The target is a bacterial mRNA interferase.

Target sequence: MVDYQWGVFWANLDPARGSEQAGVRPVLVVSVEEVNKVLPVLTVLSLTSLKEGRKIYPVEVFLPASETGLPRDSIAMAYQIRSIAKSRLGEKCGAIVSASLREQIRSAVKLYLDL

Starting nanobody, numbered sequentially along the chain: QVQLVETGGGLVQPGGSLRLSCTASGFTVSDYYMRWVRQAPGKGLEWLSGIRAKDGKKTYADSVKGRFTISRDNAKNTLYLQMNSLQPDDTAVYFCAAEEDIDWSDGYYRFPKSYWGQGTQVTVSS

A model of the two together, with the target as the first chain:
């Protein structure tokens, strides 16, 4: 089995409600691998593709395609943090390897969650 | 039947070059996000390079930037990886992968189709 943490996977987030991110999109696993190994759920941040002129706020992280392996630049949204069943995951489509980028993601989550 | 078949692996000396090929059947490479990925002994998969469907925009992992070049020949339905300045830590099984190039900014209604080759061994050794 592949390690989950810092992996980017396609995930089916339907059904969703309201302003929740919905549909099939990449998600970034942020939950710690020790727990990922034993629980049937993971905690993820949803990704959206970067569009021209999009401002990136402190609770978001810019993810260059060269850093993820995705075909497009993306934004990780800490305010879309959610637990999902492992069964929602499709194939791994990328990963965050950079320690600097991982720290940016930690910082955005800490800011959003007042940690 | 969809297939990806990698060729061009082998044994090479440090500092040497190899060109990998990946021939697709059952789909058109220019309609897919095509990528090269490798797996070194005892390690996980490492993404190396990708080329976008249609516009052909190329991206590279920092570990191979400047040494590896991705390209495709749409007439032959084939993806290439030119690898220069090879070192022992480039030793791995190299995979070609294809993934539908979908727009997921608003979410997509299904998982993108995805295909993998069986891999080709590259060994860099004196």
């Amino acid at each position: 089995m592949v390690d989950y943490q810092w992996g980017v996977f396609w995930a089916n987030l339907d059904p969703a409600r309201g302003s929740e991110q919905a549909g099939v999109r990449p998600v970034l696993v942020v939950s710690v691998e020790e727990v990922n190994k034993v629980l049937p759920v993971l905690t993820v941040l949803s990704l959206t593709s970067l569009k021209e002129g999009r401002k990136i706020y402190p609770v978001e992280v810019f993810l260059p395609a060269s850093e993820t392996g995705l075909p497009r630049d993306s934004i990780a949204m800490a305010y879309q943090i959610r637990s999902i069943a492992k069964s929602r995951l499709g194939e791994k489509c990328g990963a965050i390897v950079s320690a600097s980028l991982r720290e940016q993601i930690r910082s955005a989550v800490k800011l959003y969650l007042d940690l | 039947q969809v297939q990806l078949v990698e060729t061009g692996g082998g044994l090479v000396q440090p500092g040497g070059s190899l060109r990998l090929s990946c021939t697709a059947s059952g789909f058109t490479v220019s309609d897919y996000y095509m990528r090269w990925v490798r797996q070194a002994p005892g390690k996980g998969l490492e993404w190396l390079s990708g080329i976008r469907a249609k516009d052909g925009k190329k991206t590279y992992a920092d570990s191979v930037k400047g040494r590896f070049t991705i390209s495709r020949d749409n007439a032959k339905n084939t993806l290439y990886l030119q690898m220069n300045s090879l070192q022992p830590d480039d030793t791995a099984v190299y995979f070609c992968a294809a993934e539908e190039d979908i727009d997921w900014s608003d979410g997509y209604y299904r998982f993108p189709k995805s295909y993998w080759g069986q891999g080709t061994q590259v060994t860099v050794s004196s």

All structures and effects on binding described here are computed, and none has been measured.

S114E, in the binder's CDR3, is expected to reduce affinity sharply relative to the starting design. The serine hydrogen-bonds to target E91, whereas the glutamate puts a negative charge beside that same carboxylate. Trading a hydrogen bond for repulsion probably explains the loss, and a new salt bridge from binder K57 to target D73 does not make up for it. The starting design remains the running best.

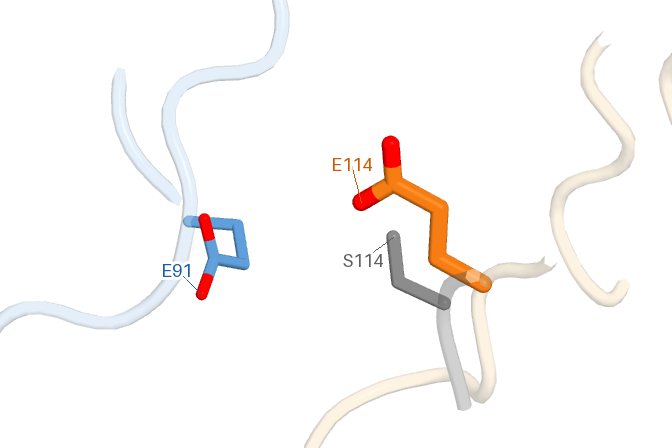
S114E is shown beside target E91, with the old side chain in gray, the new one in orange and the target in blue. Here and below, any dashes link polar atoms that lie close in one sampled model; the text goes by what most predictions agree on, which may be fewer bonds.

W104Q, also in CDR3, makes the nanobody far less likely to bind, by the model. The tryptophan lies against target W10, R25, P26, L47, T48, S49 and L70. With glutamine, the binder cannot be placed reliably, so its new contacts are unknown. A smaller, flexible, polar side chain presumably cannot cover the surface that the indole ring spans, and the mutation is dropped.

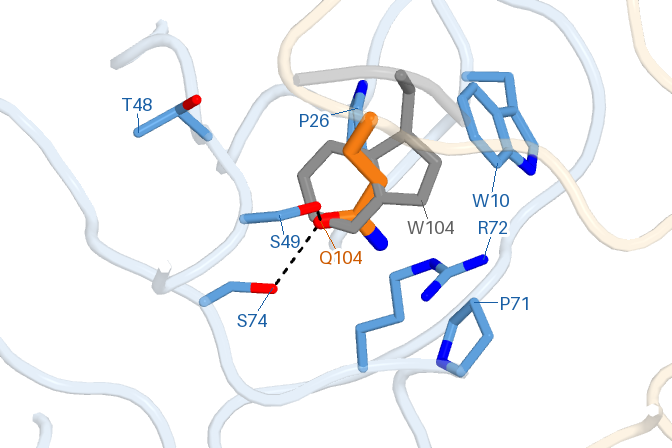
W104Q is shown among target W10, P26, T48, S49, P71, R72 and S74.

G107W, further along the loop, is predicted to impair binding severely. The glycine only brushes target A22, G23, V24 and R25, and the variant yields no dependable complex. There may be no room for an indole here, or the loop may need a backbone shape that glycine adopts easily. Glycine stays.

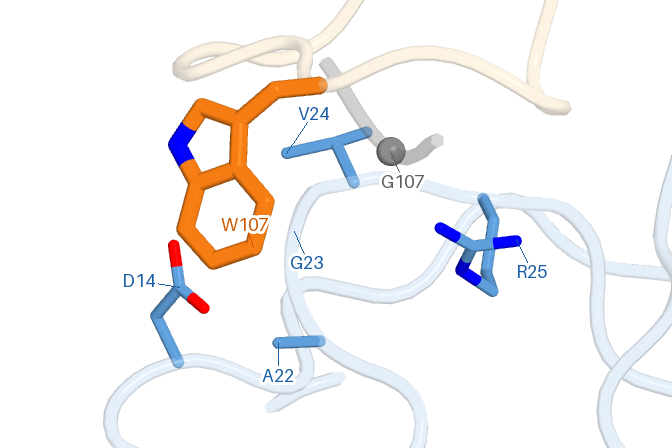
G107W is shown with target D14, A22, G23, V24 and R25.

The E99Q variant, altered near the start of CDR3, is expected to be a stronger binder. The glutamate rests against target W10 and hydrogen-bonds to it, while the glutamine keeps only the packing. Elsewhere, binder D103 gains a hydrogen bond to target S49 and binder W104 a backbone hydrogen bond to target R25, though binder R35 loses its bond to the backbone of target C93. One plausible reading is that a neutral amide is easier to bury than a carboxylate next to an aromatic ring and near the acidic target E91. This variant becomes the running best.

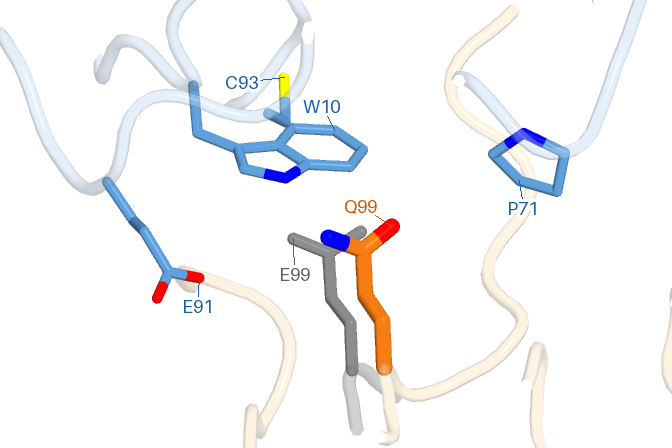
E99Q is shown with target W10, P71, E91 and C93.

On that background, W104Y is expected to reduce affinity. Tyrosine preserves much of the tryptophan's packing and the backbone hydrogen bond to target R25, and it adds a hydrogen bond to target S74. However, it no longer reaches target L70 and P71. The new polar contact seems a poor exchange for the nonpolar surface covered by the larger ring, and tryptophan is retained.

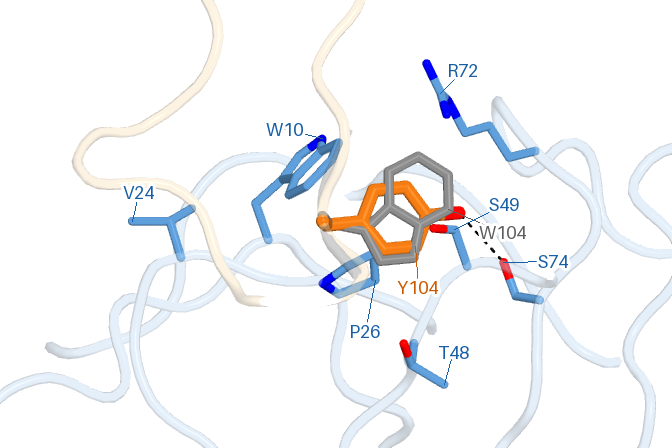
W104Y is shown among target W10, V24, P26, T48, S49, R72 and S74.

D106E, in CDR3, is predicted to improve binding. Aspartate and glutamate both make only glancing contact with target A22 and R25, so the residue's own contacts do not explain the gain. Elsewhere, binder Q99 now hydrogen-bonds to target W10 and binder D103 forms a salt bridge with target R72, although binder R52 also brings its positive charge near that arginine. The longer side chain may help indirectly, by letting the loop settle differently. The running best now carries E99Q and D106E.

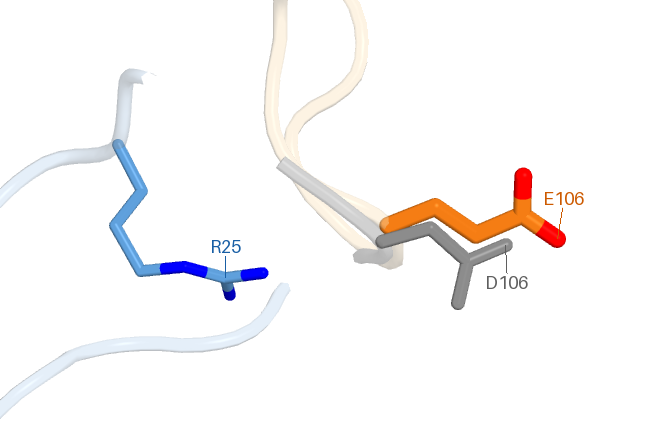
D106E is shown beside target R25.

W104Y, made this time alongside E99Q and D106E, gives what is expected to be a much weaker binder. Tyrosine again loses contact with target L70 and P71. Its hydrogen bond to target S74 is no longer an addition, since tryptophan makes one in this background, and binder R52 also loses its hold on target P71. Taken with the glutamine variant, this suggests that the site needs the full breadth of the indole. The running best is unchanged.

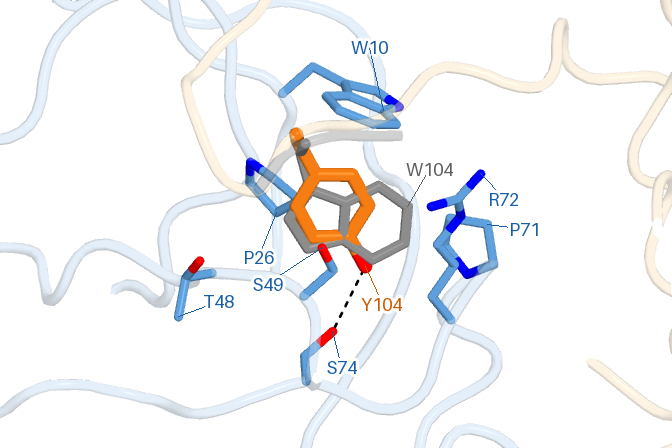
W104Y is shown among target W10, P26, T48, S49, P71, R72 and S74.

With P112F, toward the end of CDR3, the nanobody is much less likely to bind, by the model. The proline sits against target W10, but no trustworthy arrangement emerges for the variant. Phenylalanine adds bulk and also frees a backbone that proline restrains, and either could unsettle the loop. The mutation is not kept.

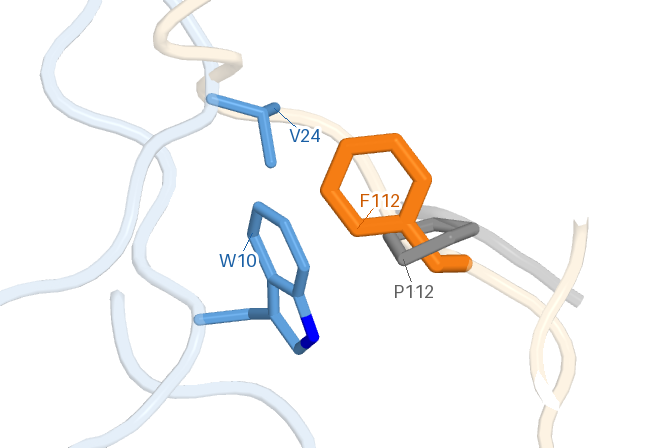
P112F is shown near target W10 and V24, with the variant laid onto the earlier design's pose.

P112D is also predicted to impair binding greatly. Again the complex is too uncertain for contacts to be read. Aspartate is small, so excess bulk cannot account for both results at this position. A likelier common cause is the loss of proline's rigid ring against target W10, perhaps made worse here by a charge on a nonpolar surface. Proline stays.

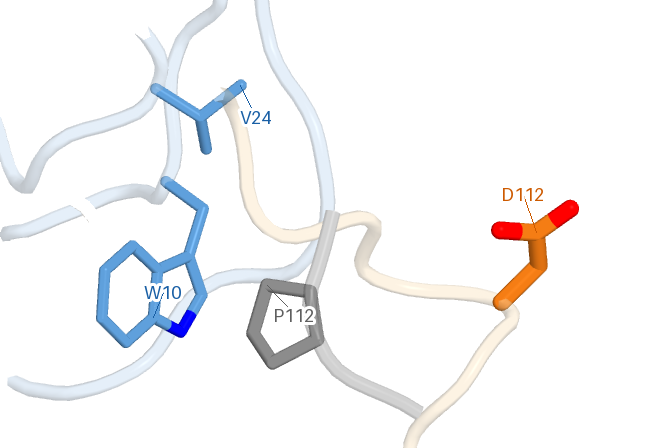
P112D is shown near target W10 and V24, with the variant superimposed on the earlier design's pose.

S105D, in the middle of CDR3, is expected to leave affinity about the same. The serine makes backbone hydrogen bonds to target T48 and S49 and leans on target K51. Aspartate keeps all of these and adds a hydrogen bond to T48. The position appears to work mainly through its backbone, which would explain why either small polar side chain serves. With no clear gain, the running best keeps serine.

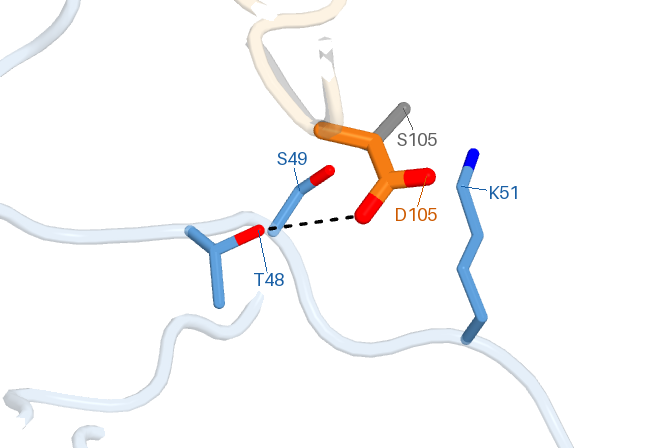
S105D is shown with target T48, S49 and K51.

The CDR3 variant Y108P is expected to be a weaker binder. The main-chain hydrogen bond between this position and target V24 survives, and proline even adds packing against that valine. The losses lie earlier in the loop, where binder D103 gives up its salt bridge with target R72, binder W104 its hydrogen bond to target S74, and binder S105 its backbone bond to target T48. Proline's restricted geometry may pull these residues out of position, so that a better local fit costs more elsewhere. Tyrosine is retained.

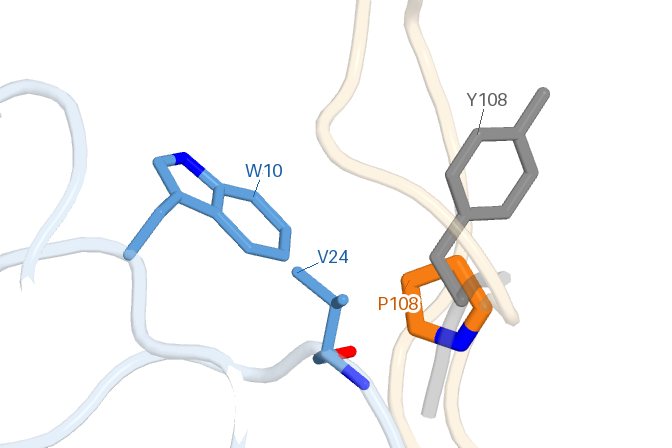
Y108P is shown with target W10 and V24.

Y33S, in CDR1, is predicted to impair binding. The tyrosine lies along target G69, L70 and P71 and hydrogen-bonds to the backbone of G69, while serine touches only P71. Binder framework residue W47 also exchanges its contact with target S66 for contacts with target C93, suggesting a shift in how the nanobody sits. Serine has a hydroxyl too, but apparently lacks the reach and flat surface that this target loop calls for. The mutation is dropped.

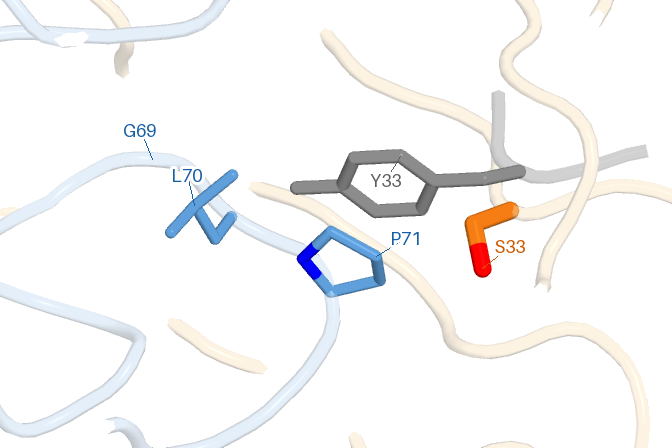
Y33S is shown with target G69, L70 and P71.

D101Y, in CDR3, is expected to reduce affinity by a wide margin. The aspartate forms a salt bridge with target R72, which tyrosine replaces with packing against target P71 and R72. Binder D103 loses its own salt bridge to that arginine, and binder R52 loses its contacts with target P71. The arginine seems better served by a negative partner at this position than by an aromatic one, and aspartate stays.

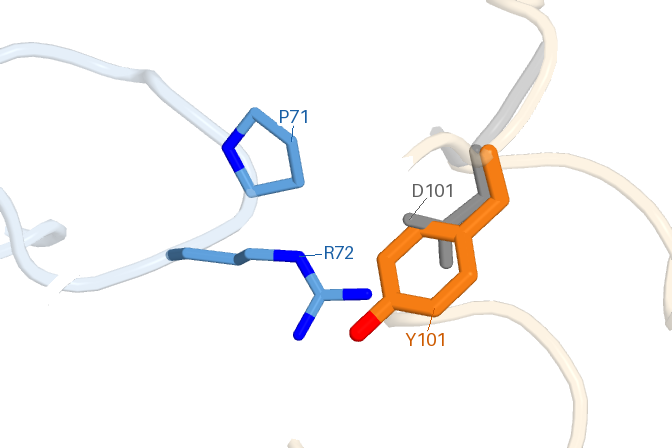
D101Y is shown beside target P71 and R72.

P112L leaves the nanobody far less likely to bind, by the model. Leucine still touches target W10, as proline does, but binder Q99 loses its hydrogen bond to W10, binder R52 loses its bond to the backbone of target P71, and binder W47 moves from target S66 to C93. Nonpolar contact alone therefore seems insufficient. Aromatic, acidic and aliphatic replacements all fare badly, which points to proline's control of loop shape. The running best stands.

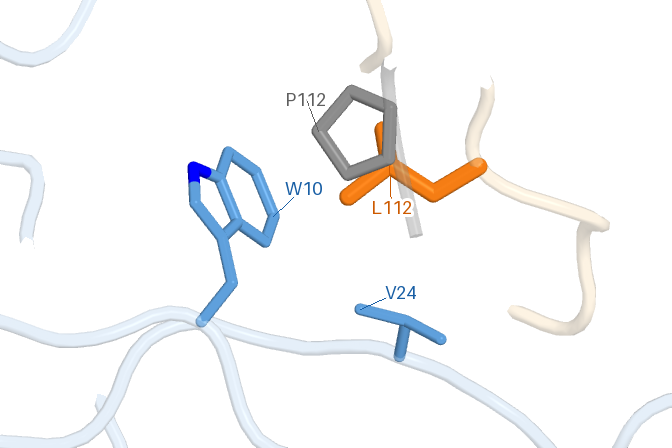
P112L is shown with target W10 and V24.

D103E, in CDR3, is predicted to make little difference to binding. Both acids hydrogen-bond to target S49 and form a salt bridge with target K51. Glutamate lies against target R72 instead of pairing with its charge, and binder W104 loses its hydrogen bond to target S74. Keeping the charge and the links to S49 and K51 may be enough to accommodate the extra length. The mutation is not carried forward.

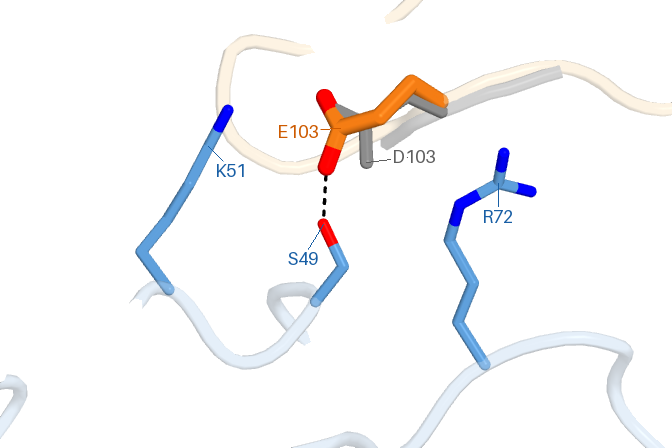
D103E is shown with target S49, K51 and R72.

The F111N variant, in CDR3, is expected to be a far weaker binder. Phenylalanine fills a patch formed by target W10, A11, N12, V24 and G90, whereas asparagine merely grazes W10 and V24. The salt bridge from binder D103 to target R72 and the hydrogen bond from binder W104 to target S74 also disappear. A short polar amide probably leaves the patch uncovered and loosens the rest of the loop. Phenylalanine is retained.

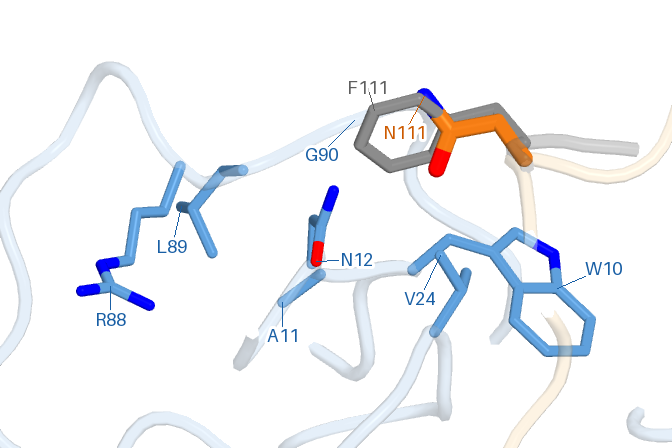
F111N is shown among target W10, A11, N12, V24, R88, L89 and G90.

The best design overall carries E99Q and D106E. It is expected to be a stronger binder than the starting nanobody, and its interface is modelled with confidence.

Final sequence: QVQLVETGGGLVQPGGSLRLSCTASGFTVSDYYMRWVRQAPGKGLEWLSGIRAKDGKKTYADSVKGRFTISRDNAKNTLYLQMNSLQPDDTAVYFCAAQEDIDWSEGYYRFPKSYWGQGTQVTVSS

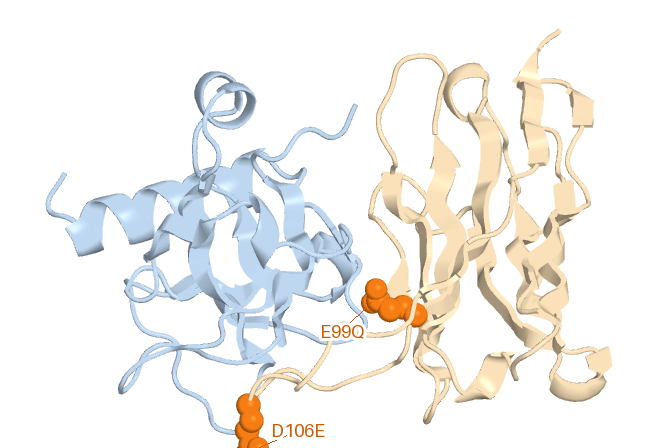
The whole final complex is shown with the target in pale blue, the binder in pale orange and the side chains of E99Q and D106E as orange spheres.

For this target, the predictions favor a binder whose CDR3 covers the surface around target W10 with large nonpolar rings: tryptophan at 104, where even tyrosine falls short, and phenylalanine at 111. They also favor glycine at binder position 107 and proline at 112, probably for fit and loop shape, and tyrosine over proline at 108, where the backbone pairs with target V24. In CDR1, tyrosine at 33 supplies both packing and a hydrogen bond along target G69 to P71.

The preferred charge depends on the patch. Near target K51 and R72, the predictions favor acidic binder residues, with aspartate at 101 and either acid at 103. Neutral side chains do better than glutamate near target W10 and E91, namely glutamine at binder position 99 and serine at 114. Glutamate is preferred to aspartate at 106, for reasons that seem indirect, and 105 accepts serine or aspartate. The predictions argue against shrinking the aromatic anchors, putting negative charge beside target E91, giving up the salt bridge from binder D101, and replacing the loop's glycine or proline, even with a residue that offers more surface for packing.